Changes to a nanobody designed against a DUF669 domain-containing protein

Target, a DUF669 domain-containing protein: MRVISQDGTMDVPYDYFSLSIASGKYEDVEVAFIYCHNLSSPNGTKLAKYSSREKALKVMELLRETYIGMPIVMQNVDVSEDVAKEFERLNKCGFVVRAENQPSKVDFINNAIFQFPADDEVEV

Starting nanobody, numbered sequentially along the chain: QVQLQESGGGLVQAGGSLRLSCAASGSITNNDIAGWYRQAPGKQREFVAISFAGRIGYAGSVKGRFTISRDNAKNTVYLQMNSLEPEDTAVYYCNVDKLQYNYWGQGTQVTVSA

A model of the two together, with the target as the first chain:
């Protein structure tokens, strides 16, 4: 999955980075940042800012709901009923597709994109 | 790259008022953190006012006397300073914090005489 920063200037592969929230406040003004990190860059890079920690936590939840892991598309591949049931039980792990006059293939879904929403687009 | 230019500083008697302006060369949006800071000679730069996401905060020493505002159509941030005291004498700096970059103005001198 590709994750796009709130201002659109950063595009990161979600599977290779850790995300974290850092927040603070002064009087009635709160700022919560979402950072991305990897092992070689522990200081991190800002991906988004929100007017509350609660909004940032909500956005992290939305991000996780968008993540589908490693989805597999099987086109014109015969699978057993047991394998088909396992795909139905595993939340969003893969698909079986029937398409006339097309070859059999196994493929991976090319990437969901998650764009960090604007602060005023987030309801809590 | 955004450039910030402060104006409206000067000499004023105690109890007087000034309005500072900070003109940005680029867009300022509601998602940007805008603020004012000040530095008196020989002192560290100190917080004055901040605006983000429709919320506003002030340093205790200026609360009730100073008002931060912005005009998005003009890409300008304001500081209205009322009931000025000699202790308000400083160079005042505008700050705009965008997600990746933090921009500062050159500063404008405010001098409050007794």
């Amino acid at each position: 999955m590709r994750v796009i920063s709130q201002d659109g200037t950063m595009d990161v592969p979600y599977d290779y980075f850790s995300l974290s929230i850092a927040s603070g406040k002064y009087e009635d003004v709160e700022v919560a940042f979402i950072y991305c990190h990897n092992l070689s860059s522990p200081n991190g890079t800002k991906l988004a800012k929100y007017s509350s920690r609660e909004k940032a936590l909500k956005v992290m939840e939305l991000l996780r709901e968008t993540y589908i892991g490693m989805p597999i598309v099987m086109q014109n591949v015969d699978v057993s009923e047991d394998v088909a049931k396992e795909f139905e039980r595993l939340n969003k792990c893969g698909f079986v597709v029937r398409a006339e006059n097309q070859p059999s293939k196994v493929d991976f879904i090319n990437n969901a994109i998650f764009q960090f929403p604007a602060d005023d687009e987030v309801e809590v | 790259q955004v450039q910030l230019q402060e104006s409206g500083g000067g000499l004023v008697q105690a109890g007087g008022s000034l309005r500072l302006s900070c003109a940005a060369s680029g867009s300022i949006t509601n998602n940007d953190i805008a603020g004012w800071y000040r530095q008196a000679p020989g002192k560290q730069r100190e917080f004055v006012a901040i605006s983000f996401a429709g919320r506003i905060g002030y340093a205790g020493s200026v609360k009730g006397r100073f008002t931060i505002s912005r005009d998005n159509a003009k890409n300008t941030v304001y500081l209205q300073m009322n009931s000025l005291e000699p202790e308000d004498t400083a160079v005042y700096y505008c700050n705009v914090d965008k997600l990746q970059y933090n921009y500062w103005g050159q500063g404008t001198q405010v001098t409050v005489s007794a």

All structures and outcomes here come from computational prediction, not measurement, and real binding may differ.

1. Asp97→Gly. The modelled interface deteriorates sharply relative to the starting design. Asp97, in CDR3, makes a backbone hydrogen bond with target Lys49, whereas the variant cannot be placed on the target with confidence. Glycine keeps the backbone groups, so the loss may reflect a more flexible loop or the removal of a negative charge near the target's lysines. The starting design remains the best design so far.

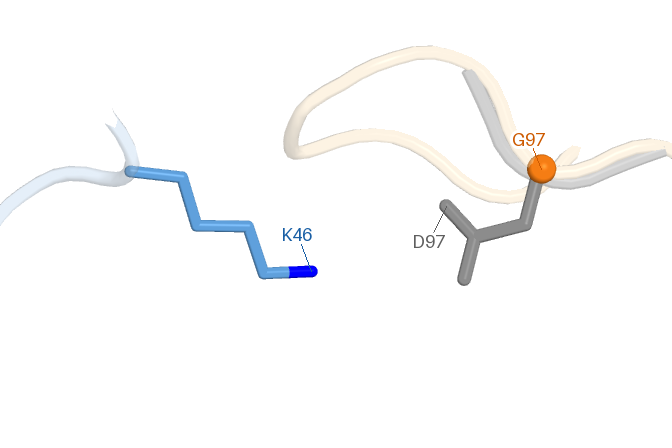
Asp97→Gly laid onto the earlier pose near target Lys46, with the old side chain in gray, the new one in orange and target residues in blue. The close-ups each come from a single predicted structure, whose polar contacts are dashed; the text follows the consensus of the predictions, so the two can differ.

2. Phe52→Leu. Predicted binding is greatly reduced. In CDR2, Phe52 rests against target Val31, Lys49, Tyr50 and Ser51, and with leucine no reliable pose emerges. Leucine is also hydrophobic, which suggests that this patch needs the breadth or flatness of the ring as well.

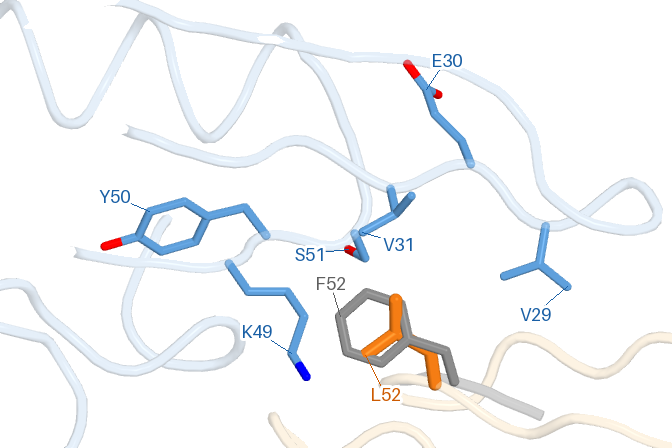
Phe52→Leu beside target Val29, Glu30, Val31, Lys49, Tyr50 and Ser51.

3. Asp97→Tyr. This variant is inferior by the score. Its placement is uncertain, so the fate of the backbone bond to target Lys49 is unknown. A large, neutral ring evidently does not stand in for the short acidic side chain.

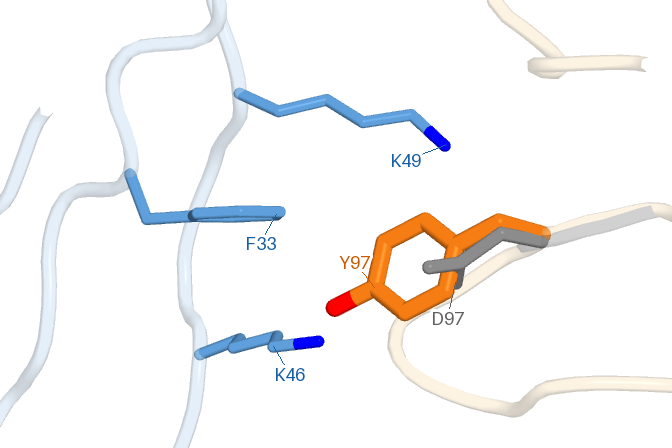
Asp97→Tyr overlaid on the earlier pose, with target Phe33, Lys46 and Lys49.

4. Asp97→Arg. The modelled interaction gets weaker, and again there is no trustworthy pose. Arginine would bring a positive charge toward target Lys46 and Lys49. Glycine, tyrosine and arginine all remove the carboxylate, so it may matter even though the contact seen for Asp97 runs through the backbone.

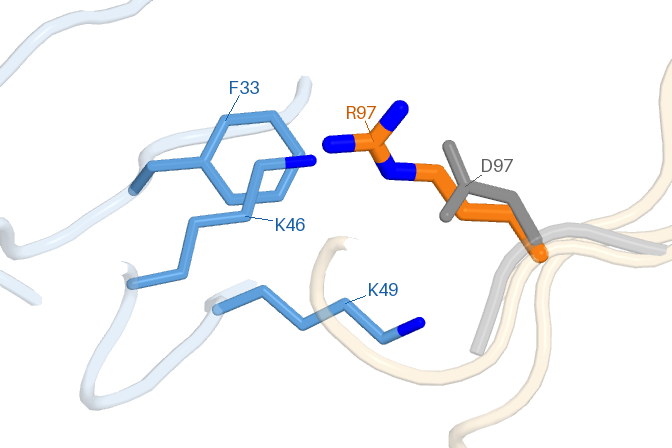
Asp97→Arg superposed on the earlier pose, near target Phe33, Lys46 and Lys49.

5. Leu99→Tyr. Predicted binding is reduced. Leu99, in CDR3, nestles between Asp7 in a target loop and the strand residues Lys46, Leu47 and Ala48. The tyrosine variant has no well-defined pose, perhaps because a rigid ring fits poorly where leucine's compact branches sit.

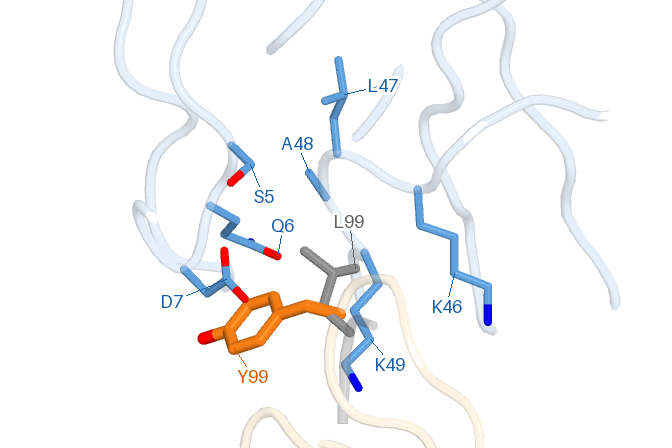
Leu99→Tyr among target Ser5, Gln6, Asp7 and Lys46 to Lys49.

6. Leu99→Thr. The modelled interface deteriorates, and the binder's position becomes doubtful. Threonine is shorter and more polar than leucine, and probably offers too little nonpolar surface to target Leu47 and Ala48.

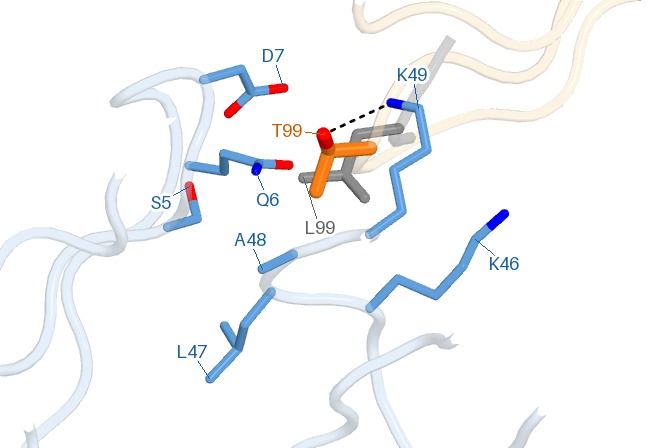
Leu99→Thr shown with target Ser5, Gln6, Asp7 and Lys46 to Lys49.

7. Leu99→Arg. By the score, the variant is far inferior. Arginine could in principle pair with target Asp7, but no dependable pose forms to support that. A likely cost is putting a long, charged side chain into leucine's packing site, next to target Lys46.

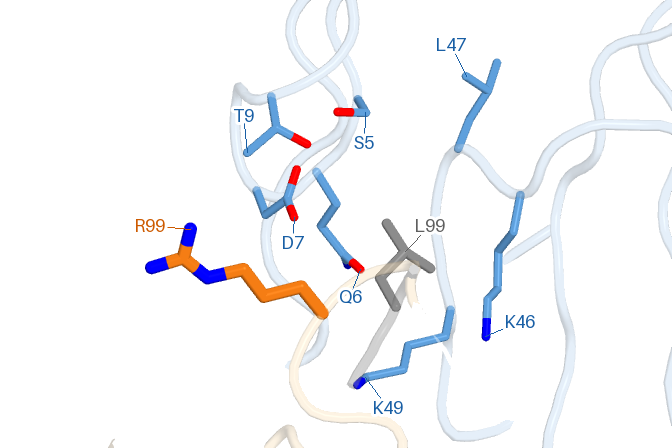
Leu99→Arg near target Ser5, Gln6, Asp7, Thr9, Lys46, Leu47 and Lys49.

8. Tyr58→Glu. Predicted binding is essentially unchanged. Tyr58, in CDR2, has a backbone hydrogen bond with target Glu27, while the new glutamate only grazes that residue. Losing the bond and placing like charges close together has little effect, so this position seems to contribute little. The change is not kept.

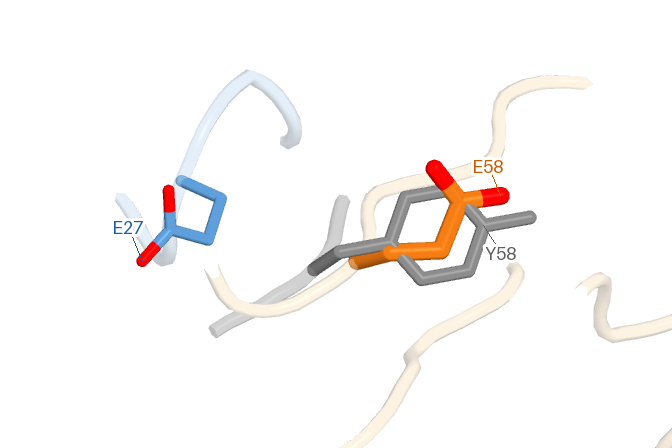
Tyr58→Glu next to target Glu27.

9. Leu99→Trp. The modelled interaction gets weaker. Leucine's contacts with target Asp7 and Lys46 to Ala48 give way to an uncertain pose. More hydrophobic surface is not enough here, and the indole is plausibly too bulky for the space.

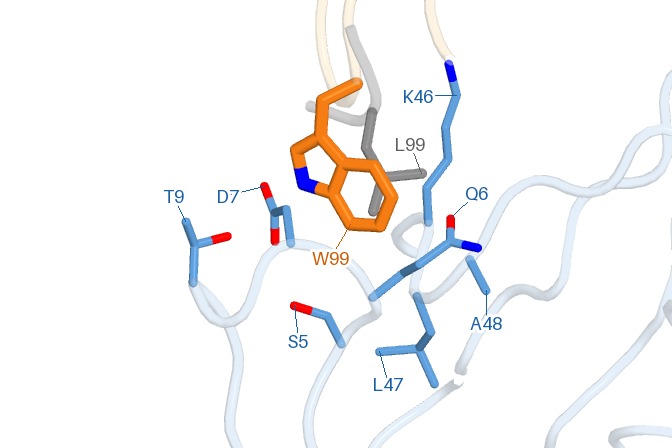
Leu99→Trp with target Ser5, Gln6, Asp7, Thr9 and Lys46 to Ala48.

10. Asn31→Trp. The variant scores as inferior to the best design so far. Asn31, in CDR1, forms a backbone hydrogen bond with target Lys49, and with tryptophan the complex is not confidently modelled. A large ring may crowd the close approach that this bond requires.

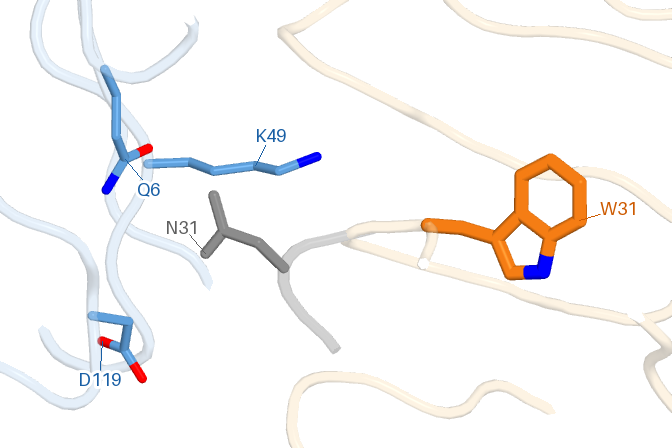
Asn31→Trp placed on the earlier pose, with target Gln6, Lys49 and Asp119.

11. Asn31→Ala. The modelled interface holds about level. Alanine retains the backbone bond to target Lys49, and nearby binder Ile33 picks up a contact with target Phe33. Taken with the tryptophan result, this suggests that position 31 can lose its amide but has limited room for bulk. Asn31 stays.

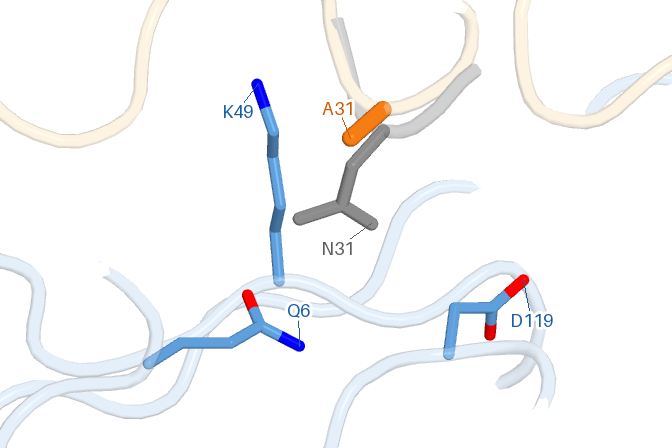
Asn31→Ala beside target Gln6, Lys49 and Asp119.

12. Phe52→Ser. The modelled interaction gets much weaker, with no credible pose. A small, polar serine can hardly cover the surface from target Val31 to Lys49, Tyr50 and Ser51. As leucine also fares badly, the aromatic ring appears to be an anchor.

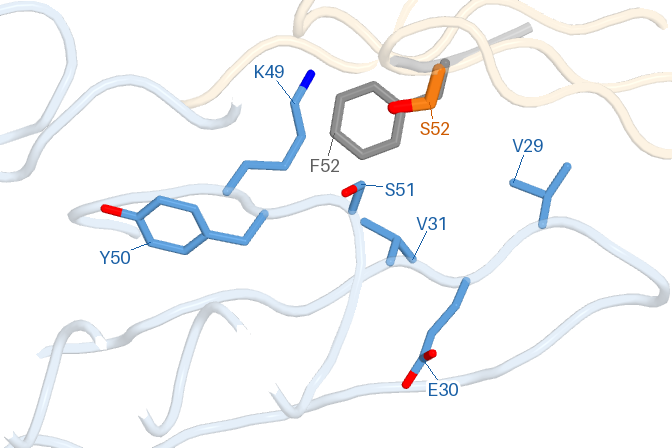
Phe52→Ser with target Val29 to Val31 and Lys49 to Ser51.

13. Arg55→Tyr. Predicted binding is reduced, and the variant's placement is unreliable. Arg55, in CDR2, only brushes target Asp28 and Val29, so its direct contacts do not explain the loss. Longer-range attraction to the acidic loop formed by target Glu27 and Asp28 is one possibility.

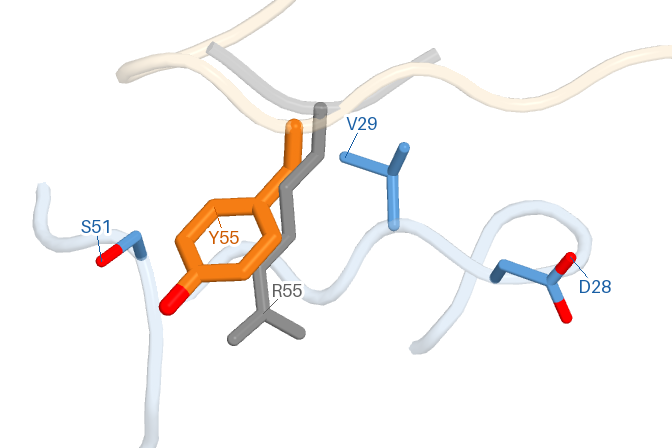
Arg55→Tyr near target Asp28, Val29 and Ser51.

14. Leu99→His. The modelled interface deteriorates. No firm pose replaces leucine's packing against target Asp7 and Lys46 to Ala48. Histidine is smaller than tyrosine or tryptophan, but it is flat and polar, which hints that size is not the only constraint.

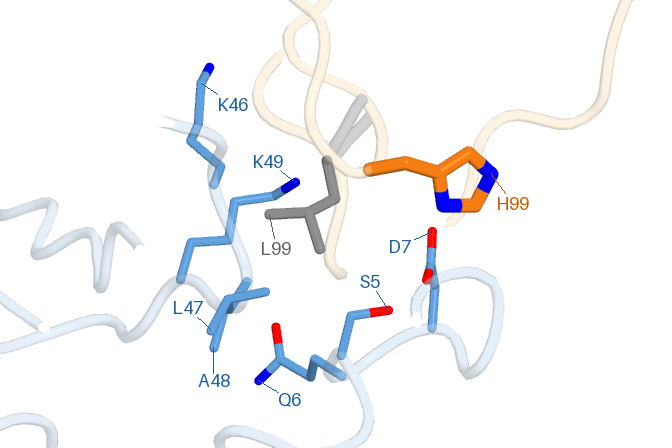
Leu99→His among target Ser5, Gln6, Asp7 and Lys46 to Lys49.

15. Leu99→Ile. The score is about the same as for the best design so far. Isoleucine keeps the contacts with target Asp7, Lys46, Leu47 and Ala48 and also reaches Lys49. Binder Ile33 gains a contact with target Phe33, while binder Gln100 loses its hydrogen bond to the backbone of target Lys46. The gains and the loss may offset each other, and the site seems to accept a branched aliphatic residue of leucine's size. Leu99 is retained.

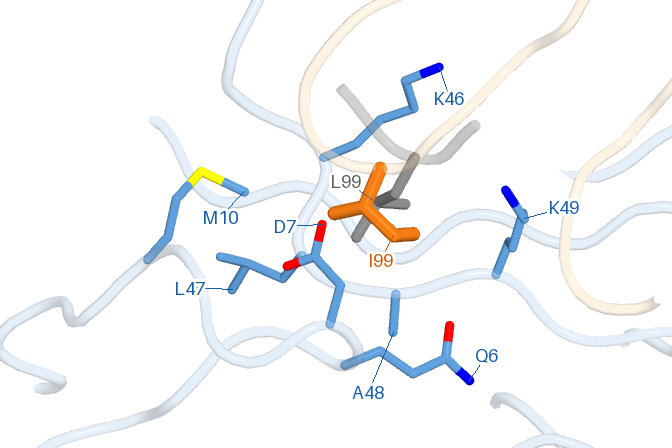
Leu99→Ile with target Gln6, Asp7, Met10 and Lys46 to Lys49.

16. Leu99→Phe. The modelled interaction gets weaker and the pose is in doubt. Phenylalanine has no polar group to blame, so shape is the likelier problem. Each ring tried in the site beside target Leu47 and Ala48 fares worse than leucine, while isoleucine matches it.

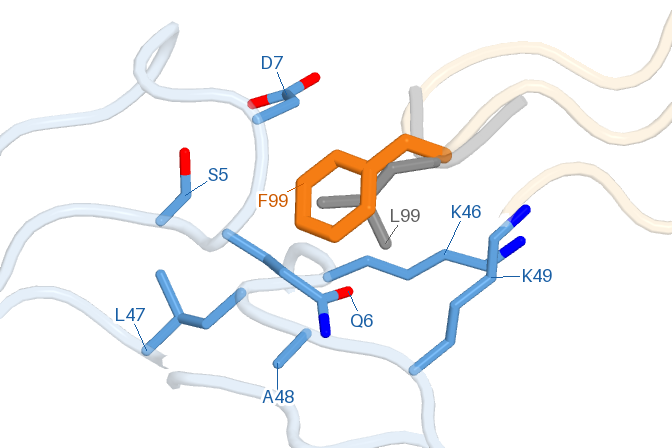
Leu99→Phe near target Ser5, Gln6, Asp7 and Lys46 to Lys49.

17. Tyr58→Lys. Predicted binding is practically unchanged. Lysine preserves the backbone hydrogen bond with target Glu27, and binder Arg55 now lies against target Asp28. Aromatic, acidic and basic residues all perform alike at position 58, so its side chain appears to matter little. The starting design is still the best design so far.

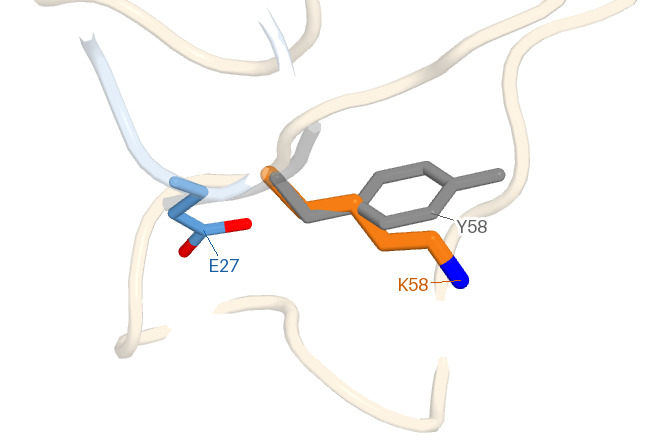
Tyr58→Lys next to target Glu27.

18. Ile33→Phe. The modelled interface improves. In CDR1, isoleucine contacts target Val31 and Lys49, and phenylalanine keeps both while extending to target Tyr26. Binder Phe47, in the framework, shifts its contact from target Tyr26 to Glu27, and binder Asn31 gains hydrogen bonds to the backbones of target Lys49 and Asp119. The larger ring probably fills nonpolar space that isoleucine leaves open, and the added bonds may help too. This variant becomes the best design so far.

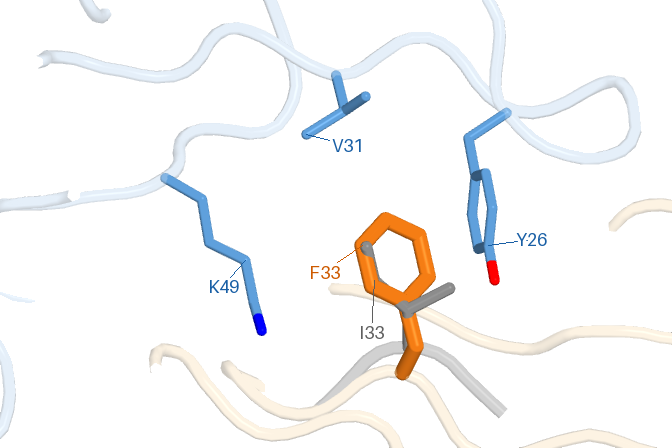
Ile33→Phe with target Tyr26, Val31 and Lys49.

19. Gly57→Ser, on the design carrying Phe33. Predicted binding is improved over that design. Gly57, in CDR2, makes only glancing contact with target Glu27 and Val29, whereas serine forms a hydrogen bond to the backbone of Glu27. A small hydroxyl side chain suits a loop with an available backbone partner, and replacing glycine may also steady CDR2. The change is kept.

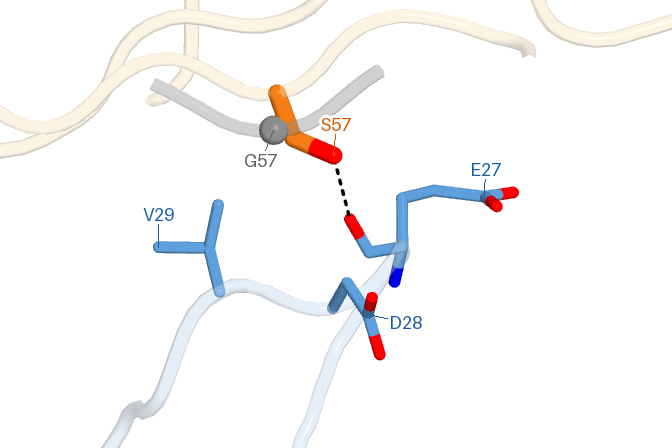
Gly57→Ser beside target Glu27, Asp28 and Val29.

The best design overall carries Ile33→Phe + Gly57→Ser. It is far superior to the starting design by the score, although its predicted interface is only moderately confident.

Final nanobody: QVQLQESGGGLVQAGGSLRLSCAASGSITNNDFAGWYRQAPGKQREFVAISFAGRISYAGSVKGRFTISRDNAKNTVYLQMNSLEPEDTAVYYCNVDKLQYNYWGQGTQVTVSA

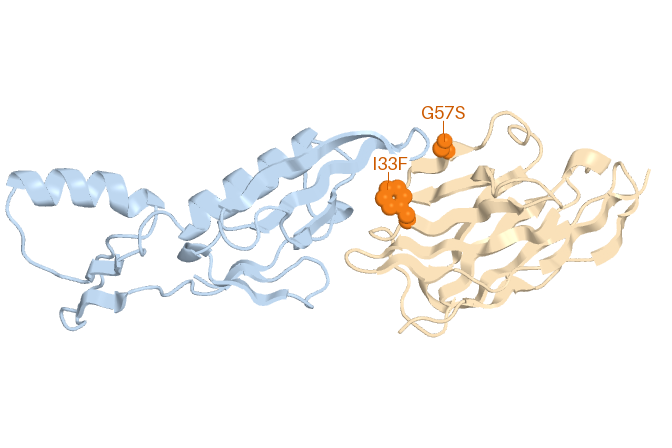
The whole final complex, with the target in pale blue, the binder in pale orange and the side chains that differ from the start as orange spheres.

For this target, the predictions favor a binder that combines backbone hydrogen bonds along the Lys46 to Tyr50 strand with aromatic packing around Val31. Binder Asn31 and Asp97 both bond to target Lys49, and Gln100 bonds to the backbone of target Lys46. Binder Phe33 covers target Tyr26, Val31 and Lys49, while Phe52 spans target Val29, Val31 and Lys49 to Ser51. Phenylalanine is the preferred residue among those tried at both positions.

Elsewhere, the predictions favor leucine or isoleucine at binder position 99, aspartate at 97, and a modest side chain such as asparagine or alanine at 31. Serine at 57 supplies a bond to the backbone of target Glu27. Arginine is favored over tyrosine at 55, and in the final model it bonds to the backbone of target Ser51. Binder Tyr37, Phe47 and Ile50 also contact target Tyr26 or Glu27, but their importance is untested, while position 58 tolerates either charge.

The choices to avoid, on these predictions, are rings, threonine or arginine at binder position 99, leucine or serine at 52, glycine, tyrosine or arginine at 97, tryptophan at 31, and tyrosine at 55.